A binder for this site has to cover exposed hydrophobic side chains on a set of β-strands while accommodating the acidic and basic groups scattered among them and in the surrounding loops. The target is a DUF6265 domain-containing protein from a Saprospiraceae bacterium, and the binder is a 71-residue minibinder. All structures and binding effects described here come from computation, not from measurement.

Target sequence: MNMQLTVLLGFVLLSTCQTPERDLAELDWLLGHWERLDAQDGVSAYEKWAETTKQEYSGIGISLREADTLFIERLSLFVAGQTVYYAADVPENPEPVWFALTESGDEHATFENPGHDFPKTIAYRLTAPDSLHVRISGDERAIDFFFVKRL

Starting binder sequence: MDKEKVKKVLEAAKESGLDGSGLEFAAYLRILLAYLNDDPSFPGTEEEIEKSFNIVKDILEKKGIDPFEEE

In the starting model, the binder's second helix lies against target F71, E73, F118 and F145. The loop before it runs past target Q40, while the following loop and third helix meet target D117 and R141. Each step makes one swap in the best design so far and is compared with that design.

The first step is F25N, in the binder's second helix. Predicted binding is much weaker, and the model no longer places the binder with confidence. F25 lies against target F71, and its backbone hydrogen-bonds to target E73. A small polar amide is probably a poor substitute for a ring beside that aromatic neighbour.

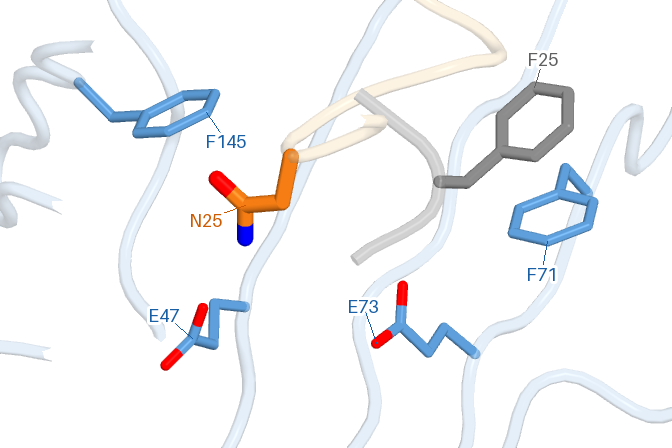
F25N overlaid on the earlier pose near target F71 and E73, with the old side chain gray, the new one orange and target residues blue. Each close-up shows one of several predicted models, with close polar atoms joined by dashes; the text counts only contacts that most of the models share.

Next comes G20Q, in the loop before that helix, and the design ranks lower. The glycine only grazes target R36. Glutamine makes a backbone hydrogen bond to R36, bonds to the backbone of target Q40 and rests against Q40 and V43. These added contacts do not explain the loss; perhaps the loop needs glycine's conformational freedom.

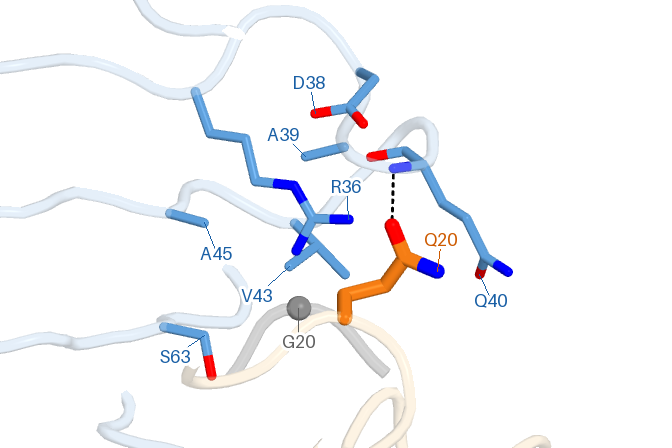
G20Q among target R36, Q40 and V43.

With F25M, predicted affinity is lower. Methionine still reaches target F71, but the backbone bond to E73 goes. Some contacts appear elsewhere, while binder K51 loses its salt bridge to target D117. The penalty is milder than with asparagine, suggesting that hydrophobicity helps here and that a rigid ring serves better than a flexible chain.

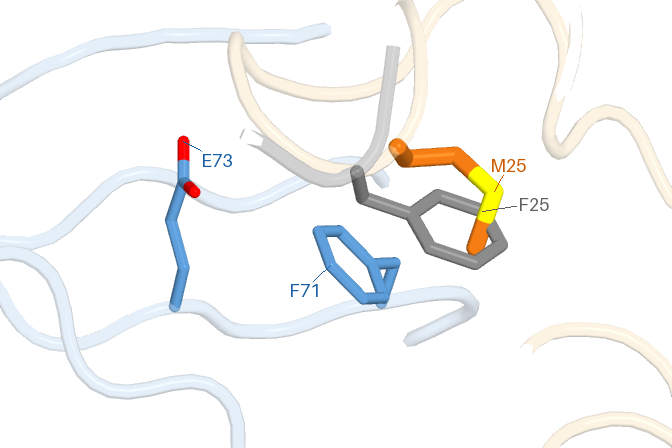
F25M beside target F71 and E73.

F42M, in the loop after the second helix, is predicted to weaken binding greatly. The phenylalanine touches target F118, R141 and I143, and methionine gives up I143. Target R141 also loses its backbone hydrogen bond and packing with binder P43, along with its salt bridge to binder E48. The ring may therefore organize this whole corner of the interface.

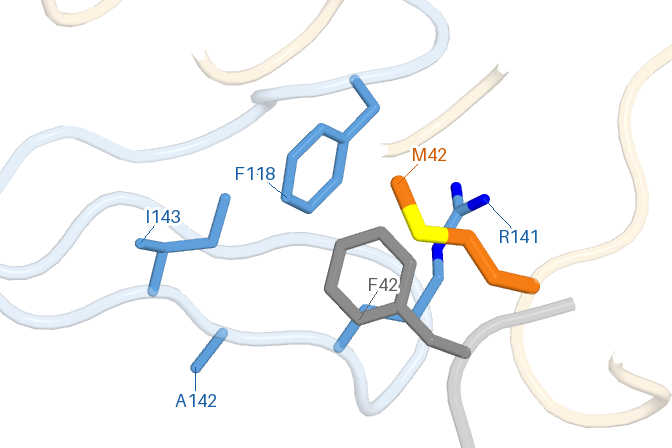
F42M with target F118, R141 and I143.

The swap R30K, back in the second helix, leaves predicted binding essentially unchanged. Both residues lean on target I143, presumably through their aliphatic stems, so the guanidinium group seems dispensable. With no clear gain, arginine stays.

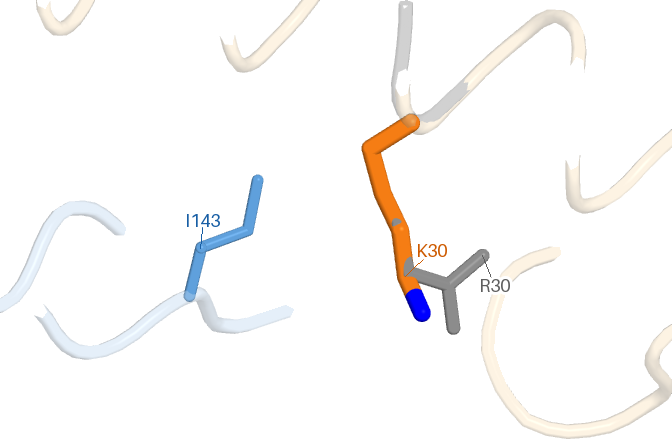
R30K next to target I143.

A27V, one turn earlier, ranks lower. Valine touches target F118 just as alanine does, but binder L23 loses contact with target I136, the K51 salt bridge to D117 breaks, and binder E24 comes close to the like charge of target E73. A branched side chain probably takes up too much room and shifts the helix.

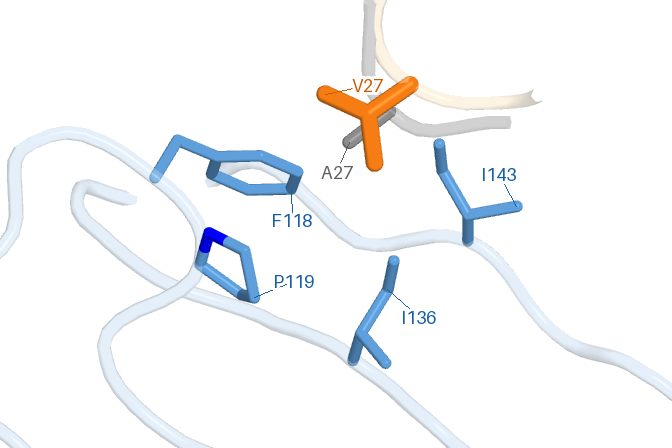
A27V near target F118 and I136.

For G17E, in the loop before the second helix, predicted binding is weaker. Glycine sits in loose contact with target Q40, V43, S63, R65 and L70. Glutamate settles against Q40 and V43 and forms a salt bridge with R65, but binder E15 loses its backbone hydrogen bond to that arginine. The new ion pair may not repay the lost bond and the added strain in the loop.

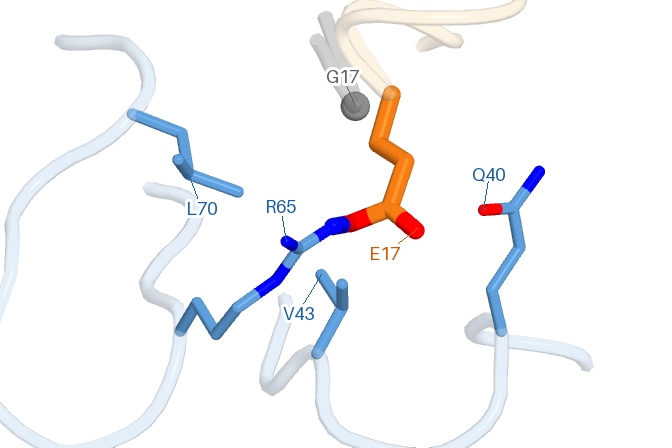
G17E with target Q40, V43 and R65.

In the same loop, D19N gives far lower predicted affinity, with no reliable binding mode. The aspartate's only steady contact is with target Q40, and asparagine has almost the same shape while lacking the charge. The contacts offer no explanation for so large an effect.

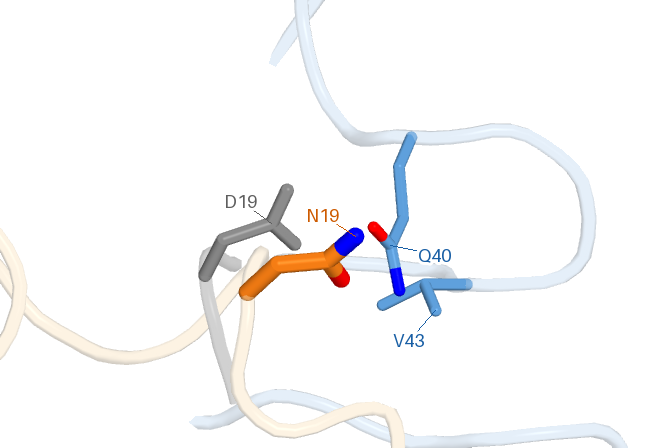
D19N overlaid on the earlier pose beside target Q40 and V43.

Moving to the third helix, E48Q is predicted to weaken binding. The glutamate lies against target D117, an awkward neighbour for an acid, but also forms a salt bridge with target R141. Glutamine keeps the D117 contact and gives up the bridge. Apparently the attraction to R141 outweighs the nearby repulsion.

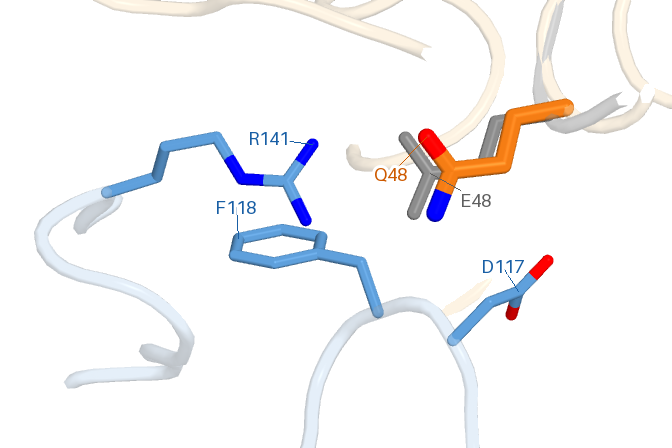
E48Q near target D117 and R141.

When the swap is L23Q, at the start of the second helix, the design ranks far lower and its placement becomes uncertain. Leucine nestles against target V134, I136 and F145, with its backbone bonded to E73. An amide in that hydrophobic patch would likely shed water without finding hydrogen-bond partners in return.

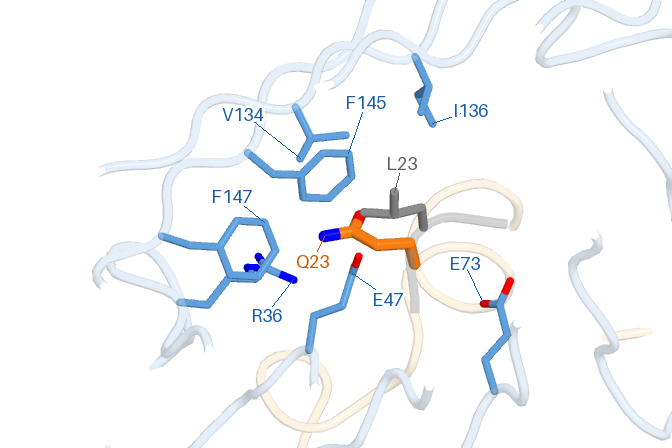
L23Q overlaid on the earlier pose, with target E73, V134, I136 and F145.

E48N makes predicted binding much weaker. Like glutamine, asparagine touches target D117 and has no salt bridge to R141, but now binder K51 loses its bridge to D117 as well. Shortening the side chain on top of neutralizing it seems to undo the neighbouring ion pair too.

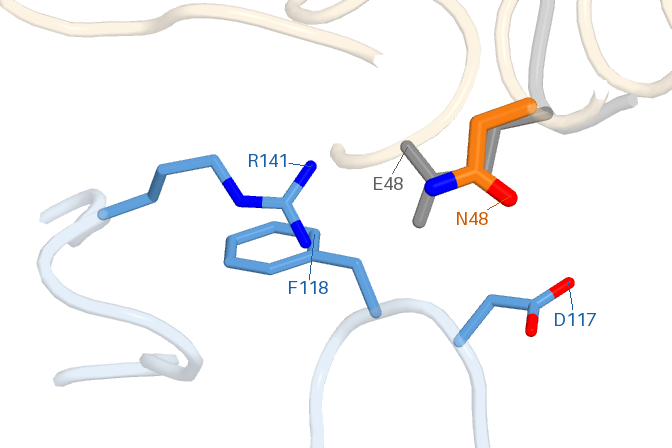
E48N near target D117, F118 and R141.

With A27S, the ranking hardly moves. Serine keeps alanine's contact with target F118; elsewhere, binder S21 picks up target I62 and binder K63 stops resting against target L70. Set beside valine, this suggests that small size matters more than polarity at position 27. Alanine is retained.

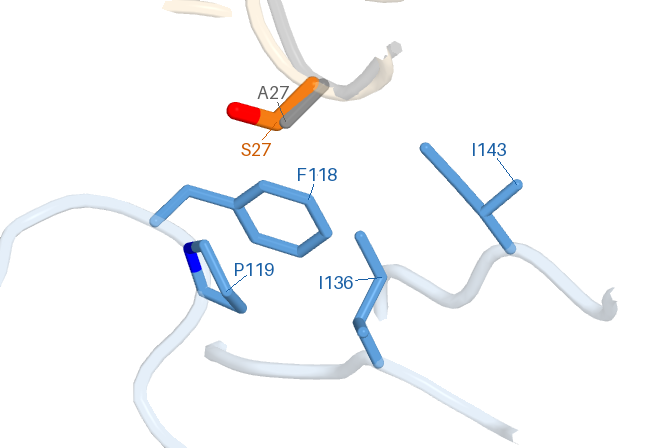
A27S beside target F118 and P119.

I59L, in the third helix, has about the same predicted affinity. Leucine meets target F71 and E92 just as isoleucine does, so moving the branch point appears to matter little. The best design so far is still the starting one.

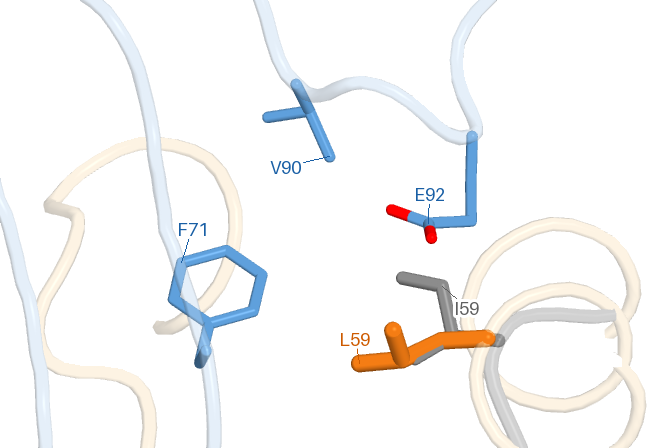
I59L with target F71 and E92.

At the same position, I59F is predicted to strengthen binding. Phenylalanine keeps the contact with target F71 and drops the one with E92. Since the equal-sized leucine makes no difference, the gain plausibly comes from a broader aromatic face against F71, and perhaps from taking a hydrophobic group away from the acid. F59 is carried forward.

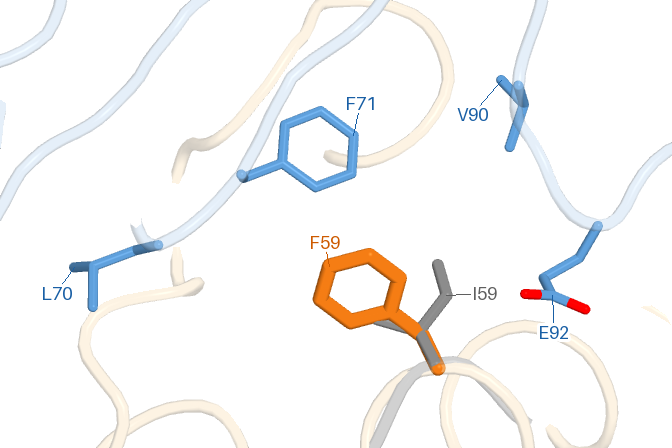
I59F with target L70, F71 and E92.

On this new background, K51Q ranks lower. The lysine, also in the third helix, forms a salt bridge with target D117, whereas glutamine makes no lasting target contact. Binder E48 loses its contact with D117 too. The positive charge probably helps E48 sit so close to another acid.

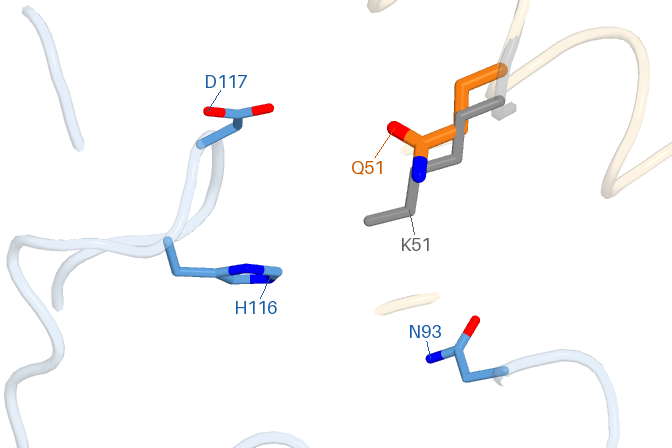
K51Q near target H116 and D117.

E48N is then tried with F59 in place, and predicted affinity is far lower. This time the model cannot settle on a binding arrangement. The phenylalanine farther along the helix evidently does not compensate for removing the acid that pairs with target R141.

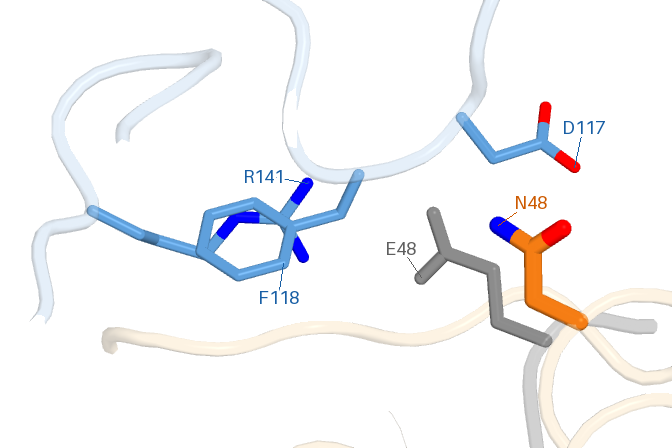
E48N in the F59 design, with target D117 and R141.

Reversing the charge with E48R also makes predicted binding much weaker, again without a dependable placement. Arginine could in principle pair with target D117, but it replaces the partner of R141 with a like charge. Every substitution tried here fits the idea that this position needs to complement R141.

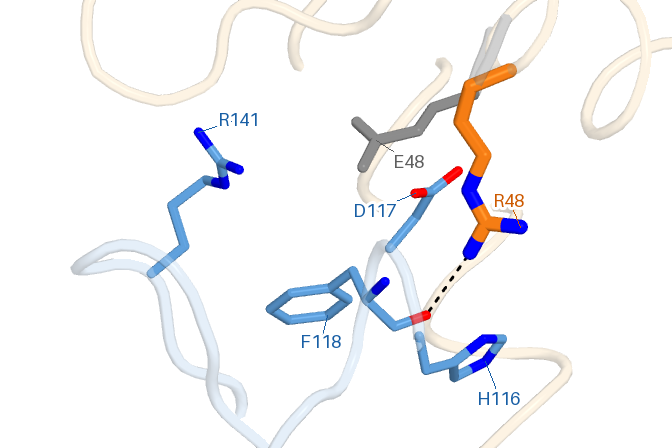
E48R with target H116, D117 and R141.

Back in the loop before the second helix, D19F ranks higher. Where aspartate simply rests against target Q40, the new residue makes a backbone hydrogen bond to it, although binder E24 loses its backbone bond to target E73. Removing the charge cannot be the whole reason, because asparagine does that too and ranks far lower. The ring may favor a different loop shape, but the contacts leave this open. F19 joins F59 in the best design so far.

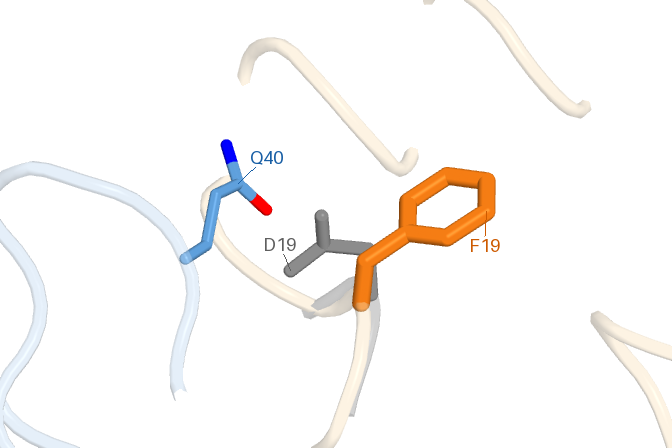
D19F beside target Q40.

With E24F, in the second helix, predicted binding is stronger. The glutamate touches target V90 and P119 and hydrogen-bonds to H116. Phenylalanine trades that bond for packing against H116, keeps V90 and P119, and extends to E73, A88, F99 and I122. The backbones of binder residues 24 and 25 both regain hydrogen bonds to E73, while binder Y28 picks up target P91 and binder K51 meets target E92. The ring seems to fill a largely hydrophobic pocket that the acid leaves partly empty, and it removes a negative charge from the vicinity of E73. F24 is kept.

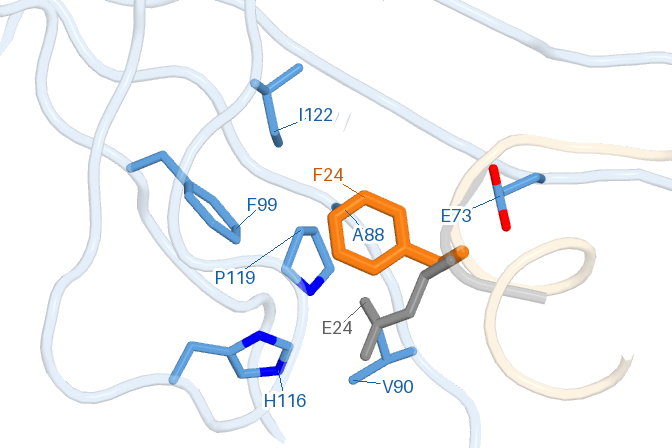
E24F among target E73, A88, V90, F99, H116, P119 and I122.

The best design overall combines I59F, D19F and E24F. It ranks far higher than the start, and its interface is modelled with confidence.

Final binder sequence: MDKEKVKKVLEAAKESGLFGSGLFFAAYLRILLAYLNDDPSFPGTEEEIEKSFNIVKDFLEKKGIDPFEEE

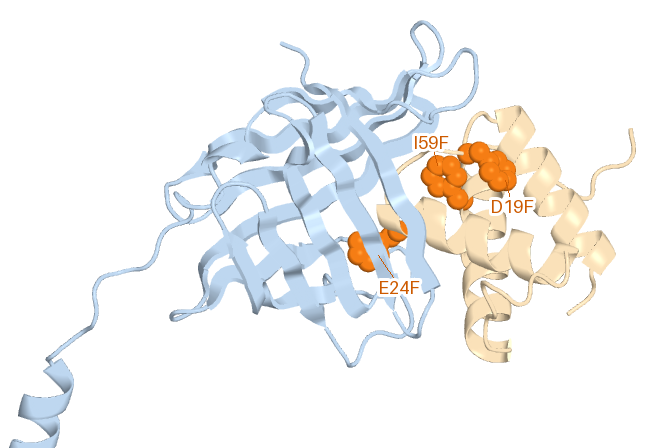
The final complex, with the target pale blue, the binder pale orange and the side chains that differ from the start as orange spheres.

For this target, the predictions favor a hydrophobic start to the binder's second helix, with backbone hydrogen bonds to target E73. They favor leucine at 23 against target V134 and F145, phenylalanine at 24 in the pocket lined by target A88, V90, F99 and I122, and phenylalanines at 25 and 59 against target F71. Another ring at 42 appears to support the corner formed by target F118, R141 and I143. At that edge, the preferred charges are a glutamate at binder 48 for target R141 and a lysine at binder 51 for target D117.

Binder position 27 does best small, as alanine or serine, and position 30 accepts arginine or lysine. In the loop beside target Q40, the predictions favor glycines at 17 and 20 and, for less clear reasons, phenylalanine at 19. They argue against amides at 23 and 25, asparagine at 19, methionine in place of the rings at 25 and 42, a branched residue at 27, neutralizing either 48 or 51, and reversing the charge at 48. Replacing the loop glycines with longer polar side chains lowers predicted affinity even though it adds contacts.